# Antibody mutations against a GIY-YIG domain

The target is a GIY-YIG domain-containing protein, of which this sequence may be one domain.

Target sequence: MEYFVYIIYSQTLDRYYIGHYQNIEERIQRHNQGNGASYTKKAKDWELRYTEAFDTRAEANQRELSIKKKKSRKYIEWIIANNNHE

The site spans an exposed stretch of strand and neighboring helices and loops. The binder is an antibody Fv.

Starting design: VH: EVQLVESGGGLVQPGGSLRLSCAASGLSIRRNIMSWVRQAPGKGLEWVSVFRGSSYTNNADSVKGRFTISRDNSKNTLYLQMNSLRAEDTAVYYCARIAGAGAMGVWGQGTTVTVSS VL: DIQMTQSPSSLSASVGDRVTITCRASQSVRTLLNWYQQKPGKAPKLLIYAASRLQSGVPSRFSGSGSGTDFTLTISSLQPEDFAIYYCQEGNLLPLRFTFGPGTKVDIK

The two are predicted to dock like this:
């Protein structure tokens, strides 16, 4: 069983949201239905921009928190970018 | 530096089988969405197959039931098992890493599969 | 499935020209549209991702625009090294299924 960090984007809000979950499809559907999170209720056009797989929930949670702690849109965009490095 | 290196291409008769390999270095195939893309001689690019996470796969309709994507995380290698090969499967086969917005930013050099009598 | 078309299928242009290539999806792909350049005998190279984001290492003369079903790749000042075939690709991650456009061949006069 795997855990995913995901980054979704709303064109309406011009905003990113970061989370982790086991079933990405179900989670994003809930965001777009207004049942995901308080922040994501503001839009219904969330699209999946990025995923990263982990073996444990703790690893995925740690990754999510590290991304959020940067508080940087540029950093989120760098993560999404298709560069040759990990 | 990041590299993807395909191997296992060759000449095979219709109805035959072949297994392609894609060895990765500088990136972990376990943590990435990986894909096969092919290009028939003089033709455009065609997505073939994708692998995400531990077990999620999807195949193009043109190869469904005949091709199987798999990986070995301990060898950092992606595979494409191709069965019941047809002349129209003749192509250069690339492996690629899928990242942001479903874009393929890292590609191998390709391996050539020729299906002919 | 999403069908992708590109226009024109081929073109010839001079060094310094502004070149515009269009891509149309049969249904909305939002901003999940990517552009590639492919030179003879080489693997494709990503130019633009998420409709308008320039890939690292790609010259700034390349730009992308559009959302929904209609997208454009622009080369502001064509260079001799831009002789290639250009592909668009829809990049939906849900479900993981991808479609390339048929390609646009750019010849330098």
């Amino acid at each position: 069983m795997e855990y995913f960090v995901y980054i979704i984007y709303s064109q309406t809000l011009d905003r990113y949201y970061i989370g982790h979950y086991q079933n990405i499809e179900e989670r994003i559907q809930r965001h777009n239905q207004g049942n995901g999170a308080s922040y994501t209720k503001k839009a219904k056009d969330w699209e999946l921009r990025y995923t990263e797989a982990f073996d444990t929930r703790a690893e995925a949670n740690q990754r999510e928190l590290s991304i959020k702690k940067k508080k940087s849109r540029k950093y989120i965009e760098w993560i999404i970018a298709n560069n040759n490095h990990e | 530096e990041v590299q993807l290196v395909e191997s296992g291409g060759g000449l095979v008769q219709p109805g035959g089988s072949l297994r392609l390999s894609c060895a990765a270095s500088g990136l972990s195939i376990r943590r990435n969405i990986m894909s096969w893309v092919r290009q028939a001689p003089g033709k455009g690019l065609e997505w073939v197959s994708v692998f995400r996470g531990s077990s999620y796969t999807n195949n193009a309709d043109s190869v469904k039931g005949r091709f199987t994507i798999s990986r070995d995380n301990s060898k950092n290698t992606l595979y494409l098992q191709m069965n019941s090969l047809r002349a129209e499967d003749t192509a250069v086969y690339y492996c690629a890493r899928i990242a942001g917005a479903g874009a393929m930013g890292v590609w191998g050099q390709g391996t050539t599969v020729t299906v002919s009598s | 499935d999403i069908q992708m078309t590109q226009s024109p299928s081929s073109l010839s242009a001079s060094v310094g020209d502004r070149v515009t290539i269009t891509c149309r999806a049969s249904q909305s792909v939002r901003t999940l549209l990517n552009w590639y350049q492919q030179k003879p005998g080489k693997a494709p190279k990503l130019l633009i991702y998420a409709a308008s984001r320039l890939q690292s290492g790609v010259p700034s003369r390349f730009s992308g625009s559009g959302s929904g079903t209609d997208f454009t790749l622009t080369i502001s000042s064509l260079q001799p090294e831009d002789f290639a075939i250009y592909y668009c690709q829809e990049g939906n991650l849900l479900p993981l299924r991808f479609t390339f456009g048929p390609g646009t061949k750019v010849d330098i006069k």

All structures and effects on binding here are computed predictions, not laboratory measurements. Numbering is sequential along each chain. Antibody residues are marked VH or VL, and unmarked residues are the target's. Each design mutates the template, the best design so far, and is compared with it.

## Design 1

What do VH S28T in CDR-H1 and VL R30G in CDR-L1 do together?

They are predicted to improve binding, and this design becomes the template. VH T28 loses a backbone hydrogen bond to E86, and VL G30 only grazes E47, where arginine packed. Meanwhile VL L93 gains packing on Y50 and VL L94 on I24, so the benefit may come from CDR-L3 settling more closely.

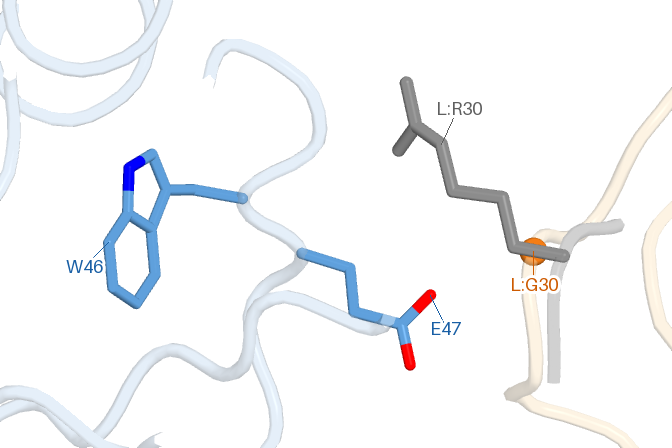
VL R30G near W46 and E47, with the old side chain gray, the new orange and target residues blue. Here and below, any dashes link polar atoms that lie close in one sampled model; the text counts only contacts that most of the models share.

## Design 2

How does the template respond to VH R30N, S54K and G100Y, one in each VH CDR, plus VL T31N?

Binding is predicted to weaken greatly. No reliable pose emerges, so new contacts are unknown. In the template, VH G100 bonds backbone to backbone with I80, VH S54 engages E2, and VL T31 hydrogen-bonds to E47 and R49. Tyrosine may crowd the close backbone approach.

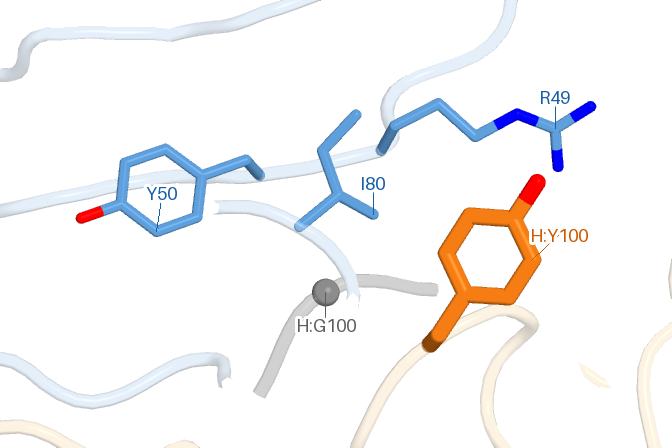
VH G100Y with target R49, Y50 and I80.

## Design 3

What follows from VH R97N in CDR-H3 with VL T31E in CDR-L1?

The pair is inferior by the score. VH N97 loses arginine's hydrogen bond to the N82 backbone. VL E31 forms a salt bridge with R49 but sits near the like-charged E47, whereas neutral threonine hydrogen-bonded to both. Lost reach and repulsion could each contribute.

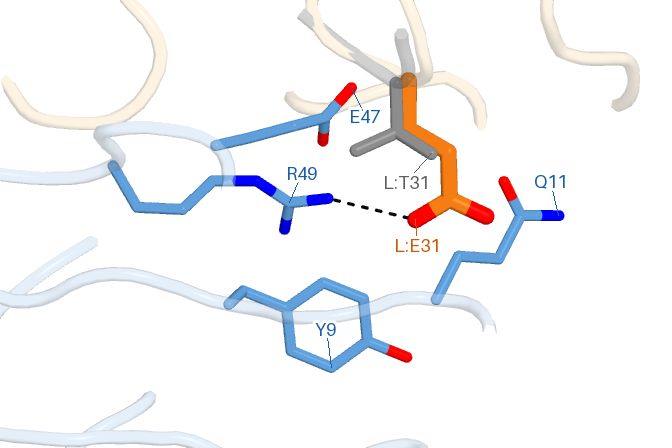
VL T31E with target Y9, Q11, E47 and R49.

## Design 4

What happens with VH I33V in CDR-H1 and the reversion VL G30R?

These mutations are predicted to impair binding. VH residue 33 skims T51 either way. VL R30 gains a salt bridge with E47, but CDR-L3 loses its packing on Y50 and I24, which may outweigh it.

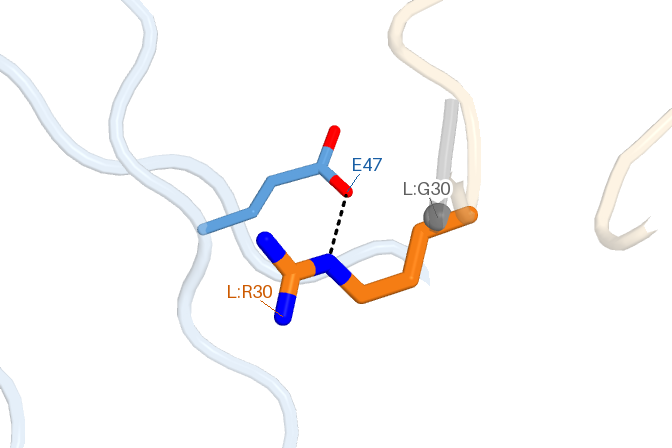
VL G30R beside target E47.

## Design 5

How does VH S54E in CDR-H2 fare with VH A99N and G100F in CDR-H3?

The design is far inferior by the score and lacks a dependable pose. Glutamate could repel E2, which serine contacted, and phenylalanine could obstruct the backbone bond to I80. The effect of replacing VH A99, which only brushed I80, cannot be separated.

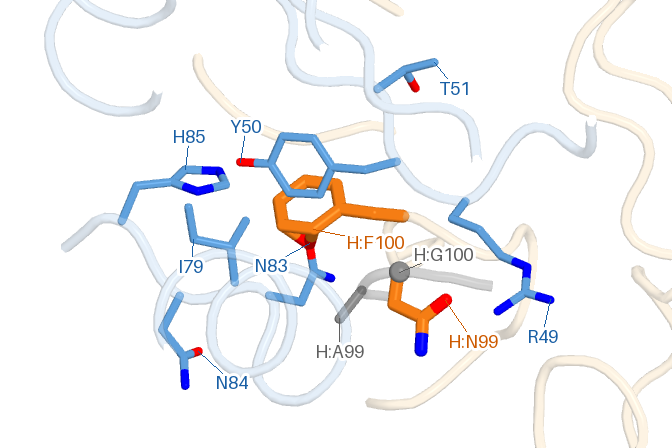
VH G100F and A99N near target R49–T51, I79 and N83–H85.

## Design 6

What comes of VH G26A in CDR-H1, VH G105R in CDR-H3 and VL L93W in CDR-L3?

Weaker binding is predicted. VH A26 loses a faint contact with H85, while VH R105 newly reaches the A81 backbone. VL W93 extends leucine's packing on L48–Y50 to T51, but VL L94 leaves L48 and gains I28, suggesting that the larger ring displaces its neighbor.

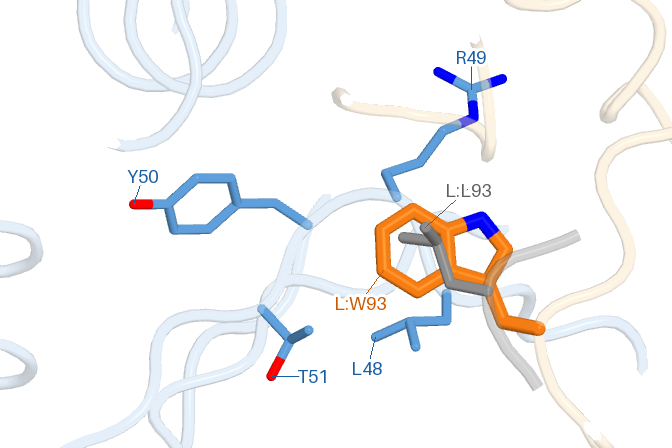
VL L93W against target L48–T51.

## Design 7

What changes with VH R30K in CDR-H1 and VL R53K in CDR-L2?

Predicted binding is essentially unchanged, and the template stays. VH K30 turns a marginal contact with D55 into a salt bridge. VL K53 keeps the bridge to E77, though it packs less and remains near R73. Both swaps conserve charge, which may explain the tie.

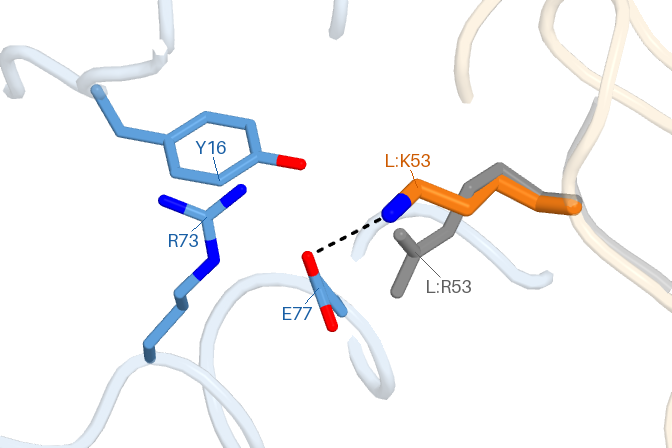
VL R53K with target Y16, R73 and E77.

## Design 8

What is the effect of VH G100F and V106I in CDR-H3 with VL L93I?

They are predicted to impair binding severely, leaving the pose uncertain. VH V106 had no stable contact, and isoleucine's branching could disturb VL L93's fit on L48–Y50. A ring replacing VH G100 is again a suspect, though never tested alone.

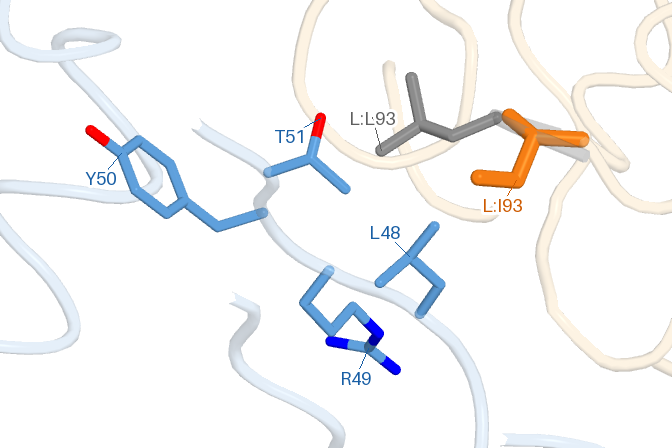
VL L93I with target L48–T51.

## Design 9

Where do VH S54Y and VL L93E lead?

The result is much inferior by the score, with no trustworthy pose. Tyrosine may be too large for serine's place beside E2. Glutamate puts a charge where leucine packed on L48–Y50, and burying it would be costly.

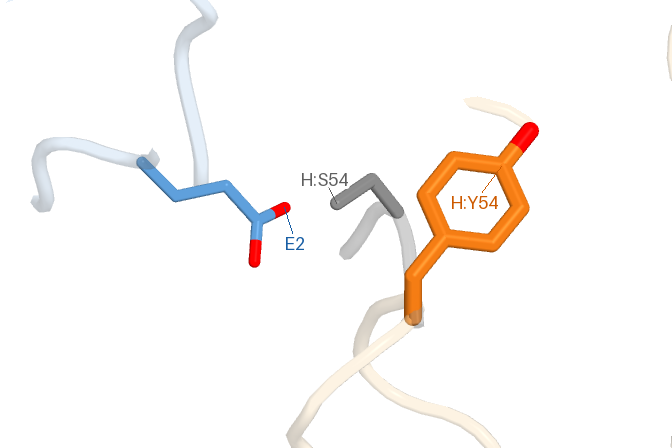
VH S54Y near target E2, overlaid on the template's pose.

## Design 10

What about VH S54N and VL L93P at those same positions?

This combination is predicted to weaken binding. VH N54 keeps the backbone bond to E2 but loses packing there. VL P93 retains only L48, and VL L94 leaves I24. A new bridge from VH R52 to E25 apparently does not compensate.

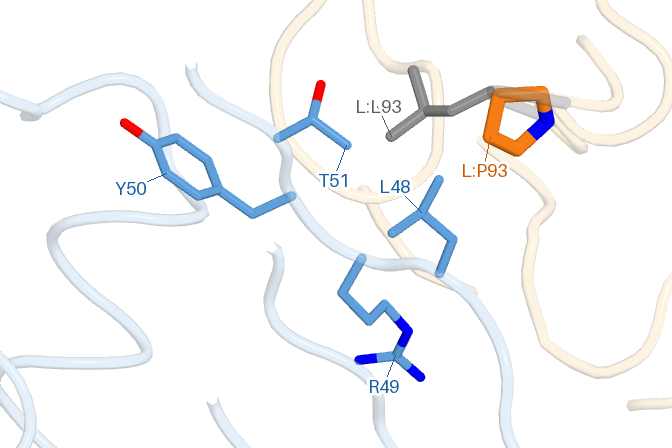
VL L93P with target L48–T51.

## Design 11

How do VH A99N, framework mutation VL Y49V and VL R53Y perform?

Together they are predicted to strengthen binding, and all three enter the template. VH N99 hydrogen-bonds to the A81 backbone and packs on A81 and N83, where alanine hardly reached the target. VL V49 still packs on A81. VL Y53 trades the E77 salt bridge for packing on E77 and A81, removing a positive charge near R73. VL Q55 also gains a bond to the A81 backbone. This helix end seems to suit neutral partners.

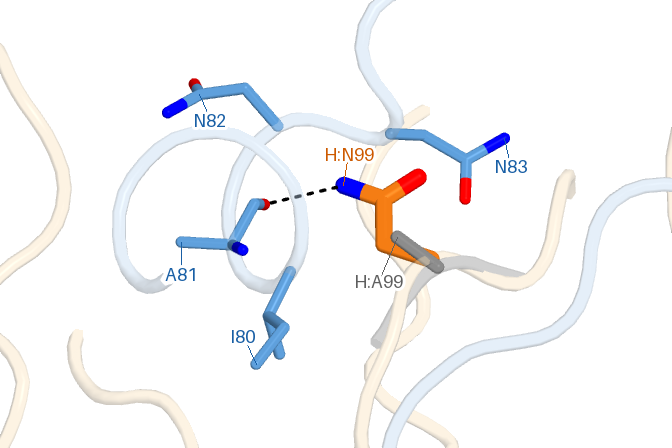
VH A99N beside target I80–N83.

## Design 12

What do VH N32D and I33V in CDR-H1 do alongside VL G30R and P95L?

The design is superior by the score and becomes the template. VH D32 keeps the hydrogen bonds to N83 and H85 and adds packing on H85. VL R30, unlike glycine, bonds to the D45 and W46 backbones, while VH R31 gains contacts along E52–F54. VH V33 still skims T51, and VL L95 makes no lasting contact. Two of these mutations lost in design 4, so their context appears to matter.

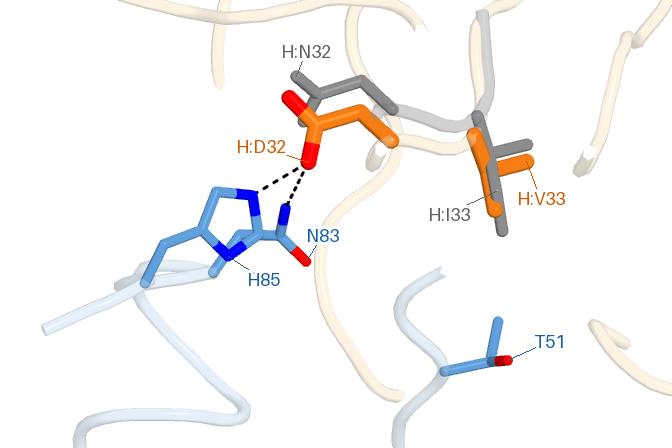
VH N32D and I33V with target T51, N83 and H85.

## Design 13

What results from VH G53D in CDR-H2 and I98K in CDR-H3, with VL Y53W and L93M?

A large loss of binding is predicted. VH D53 brings negative charge near E2, where glycine carried none, a plausible penalty. VL W53 reaches Y16 and I80 but leaves A81. VH K98 adds a backbone bond to N83 and VL M93 adds packing on Y50, yet VH R31 and VH D32 stop packing on H85.

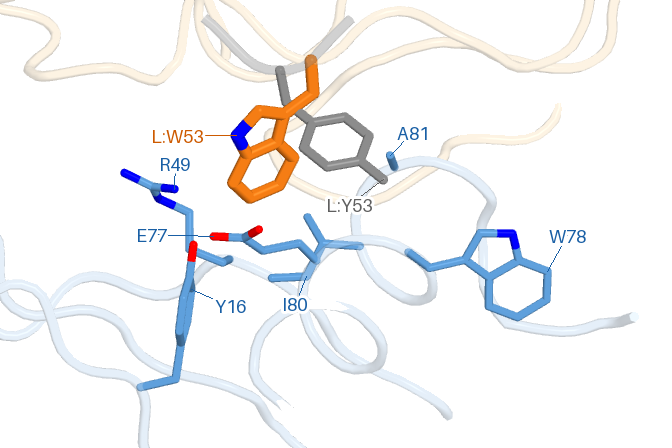
VL Y53W with target Y16, R49, E77, W78, I80 and A81.

## Design 14

How does VH R31L in CDR-H1 fare with VL S56Q, L93Q and L94M?

By the score, it is far inferior. VH L31 packs only on A53, giving up arginine's E52 salt bridge, A53 backbone bond and broad packing. Polar VL Q93 scarcely touches the strand, and VL M94 loses I24 and L48. Two anchors appear to loosen, despite a new bond from VL Q56 to W78.

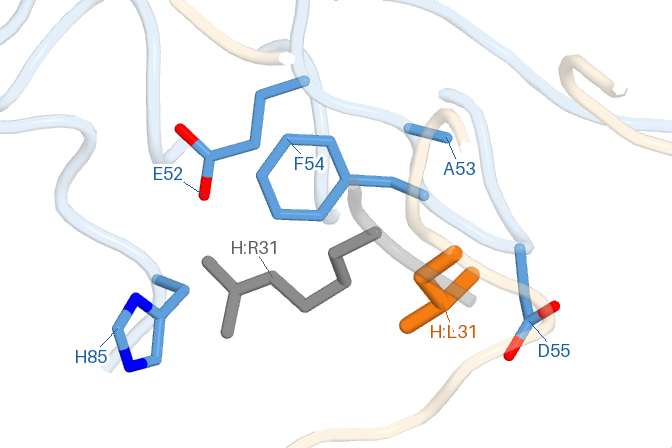
VH R31L with target E52–D55 and H85.

## Design 15

What happens with VH Y56M in CDR-H2, VH R97Y and VL Y53S?

The trio is predicted to impair binding. VH M56 still packs on F4, and VH Y97 shifts its backbone partner from N82 to H85. VL S53 seems too short to cover E77 and A81, and VH R31 trades its E52 bridge for one with D55. Any of these shifts may contribute.

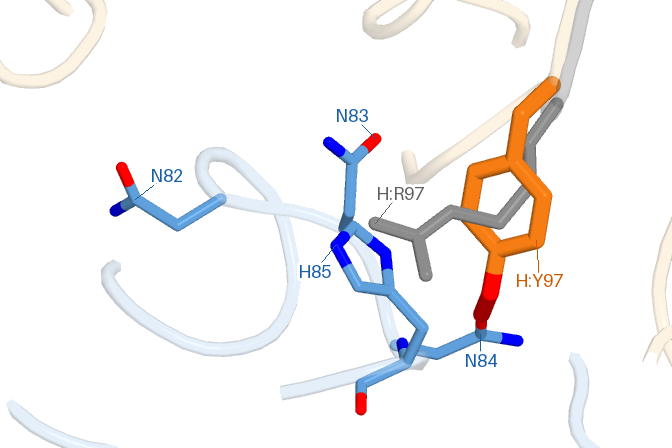
VH R97Y beside target N82–H85.

## Design 16

How do VH R31K, V33P and G53A combine with VL A50P in CDR-L2?

Binding is predicted to weaken. VH K31 keeps the A53 backbone bond but loses E52 and F54, so charge alone may not replace arginine. VH P33 still skims T51. VH A53 packs on F4 while VH R52 and VH Y56 leave it, and VL P50 loosens alanine's contact with R49.

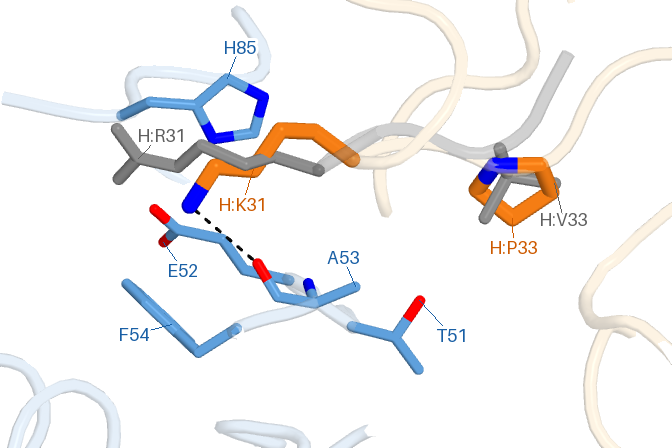
VH R31K and V33P with target T51–F54 and H85.

## Design 17

What follows from VH R30G in CDR-H1 and VH A101V in CDR-H3?

They are predicted to weaken binding sharply. Glycine forfeits salt bridges to E2 and D55. Valine loses alanine's backbone bond with R49, perhaps because its branched side chain holds the loop away from the strand.

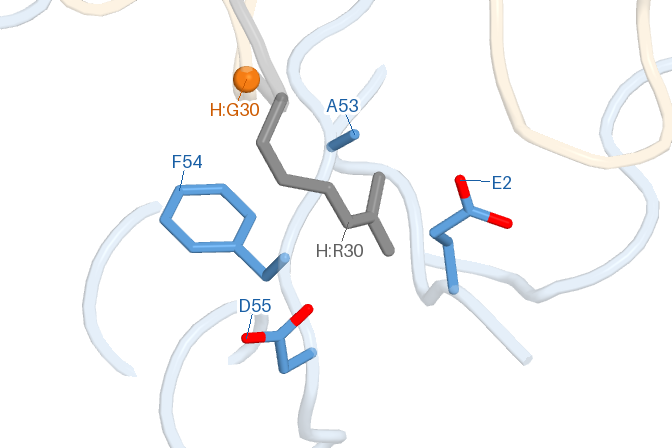
VH R30G with target E2 and A53–D55.

## Design 18

What do VH M104I in CDR-H3 and VL V49S in the framework change?

The design is about level by the score, so the template stays. VH residue 104 has no stable target contact either way. VL S49 and VL Q55 loosen their hold on A81, while VH R52 gains I24, possibly offsetting the loss.

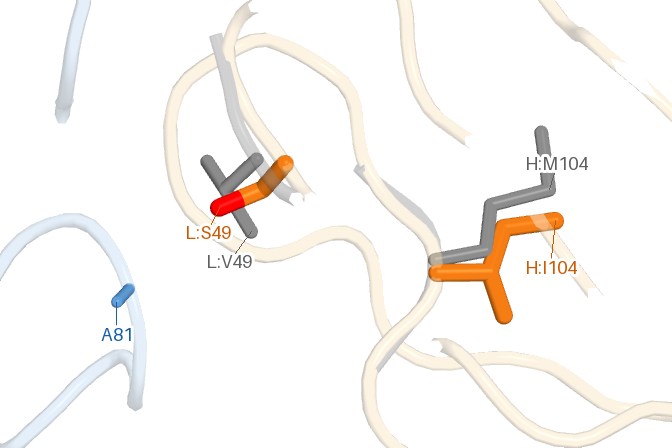
VL V49S and VH M104I, with target A81.

## The best design

Design 12 is best overall, far superior to the start by the score, with a confidently predicted interface. It carries VH S28T, N32D, I33V and A99N, and VL Y49V, R53Y and P95L, with VL R30 restored.

Final sequence: VH: EVQLVESGGGLVQPGGSLRLSCAASGLTIRRDVMSWVRQAPGKGLEWVSVFRGSSYTNNADSVKGRFTISRDNSKNTLYLQMNSLRAEDTAVYYCARINGAGAMGVWGQGTTVTVSS VL: DIQMTQSPSSLSASVGDRVTITCRASQSVRTLLNWYQQKPGKAPKLLIVAASYLQSGVPSRFSGSGSGTDFTLTISSLQPEDFAIYYCQEGNLLLLRFTFGPGTKVDIK

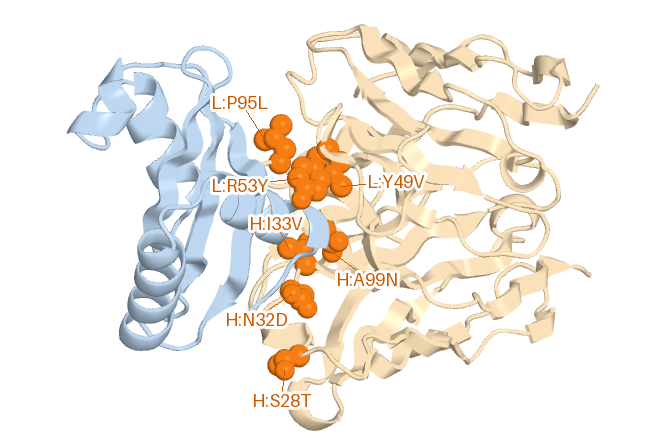
The final complex, with the target pale blue, the binder pale orange and side chains differing from the start as orange spheres.

## What this target wants

Because mutations always came in groups, preferences at single positions are inferences. The predictions favor small VH G100 and VH A101, whose backbones bond to I80 and R49. They favor positive charge at VH 30, facing E2 and D55, and arginine at VH 31, along E52–F54.

Around the helix end and tail, they favor hydrogen bonding from VH D32, VH R97 and VH N99, with VL Y53 covering E77 and A81. Leucines at VL 93 and 94 suit L48 and I24, neutral VL T31 suits the oppositely charged E47 and R49, and small VH S54 suits E2.

The predictions disfavor bulk at the CDR-H3 tip, negative charge beside E2 or E47, and polar replacements for the CDR-L3 leucines. They do not reliably reward a new salt bridge when existing contacts are lost.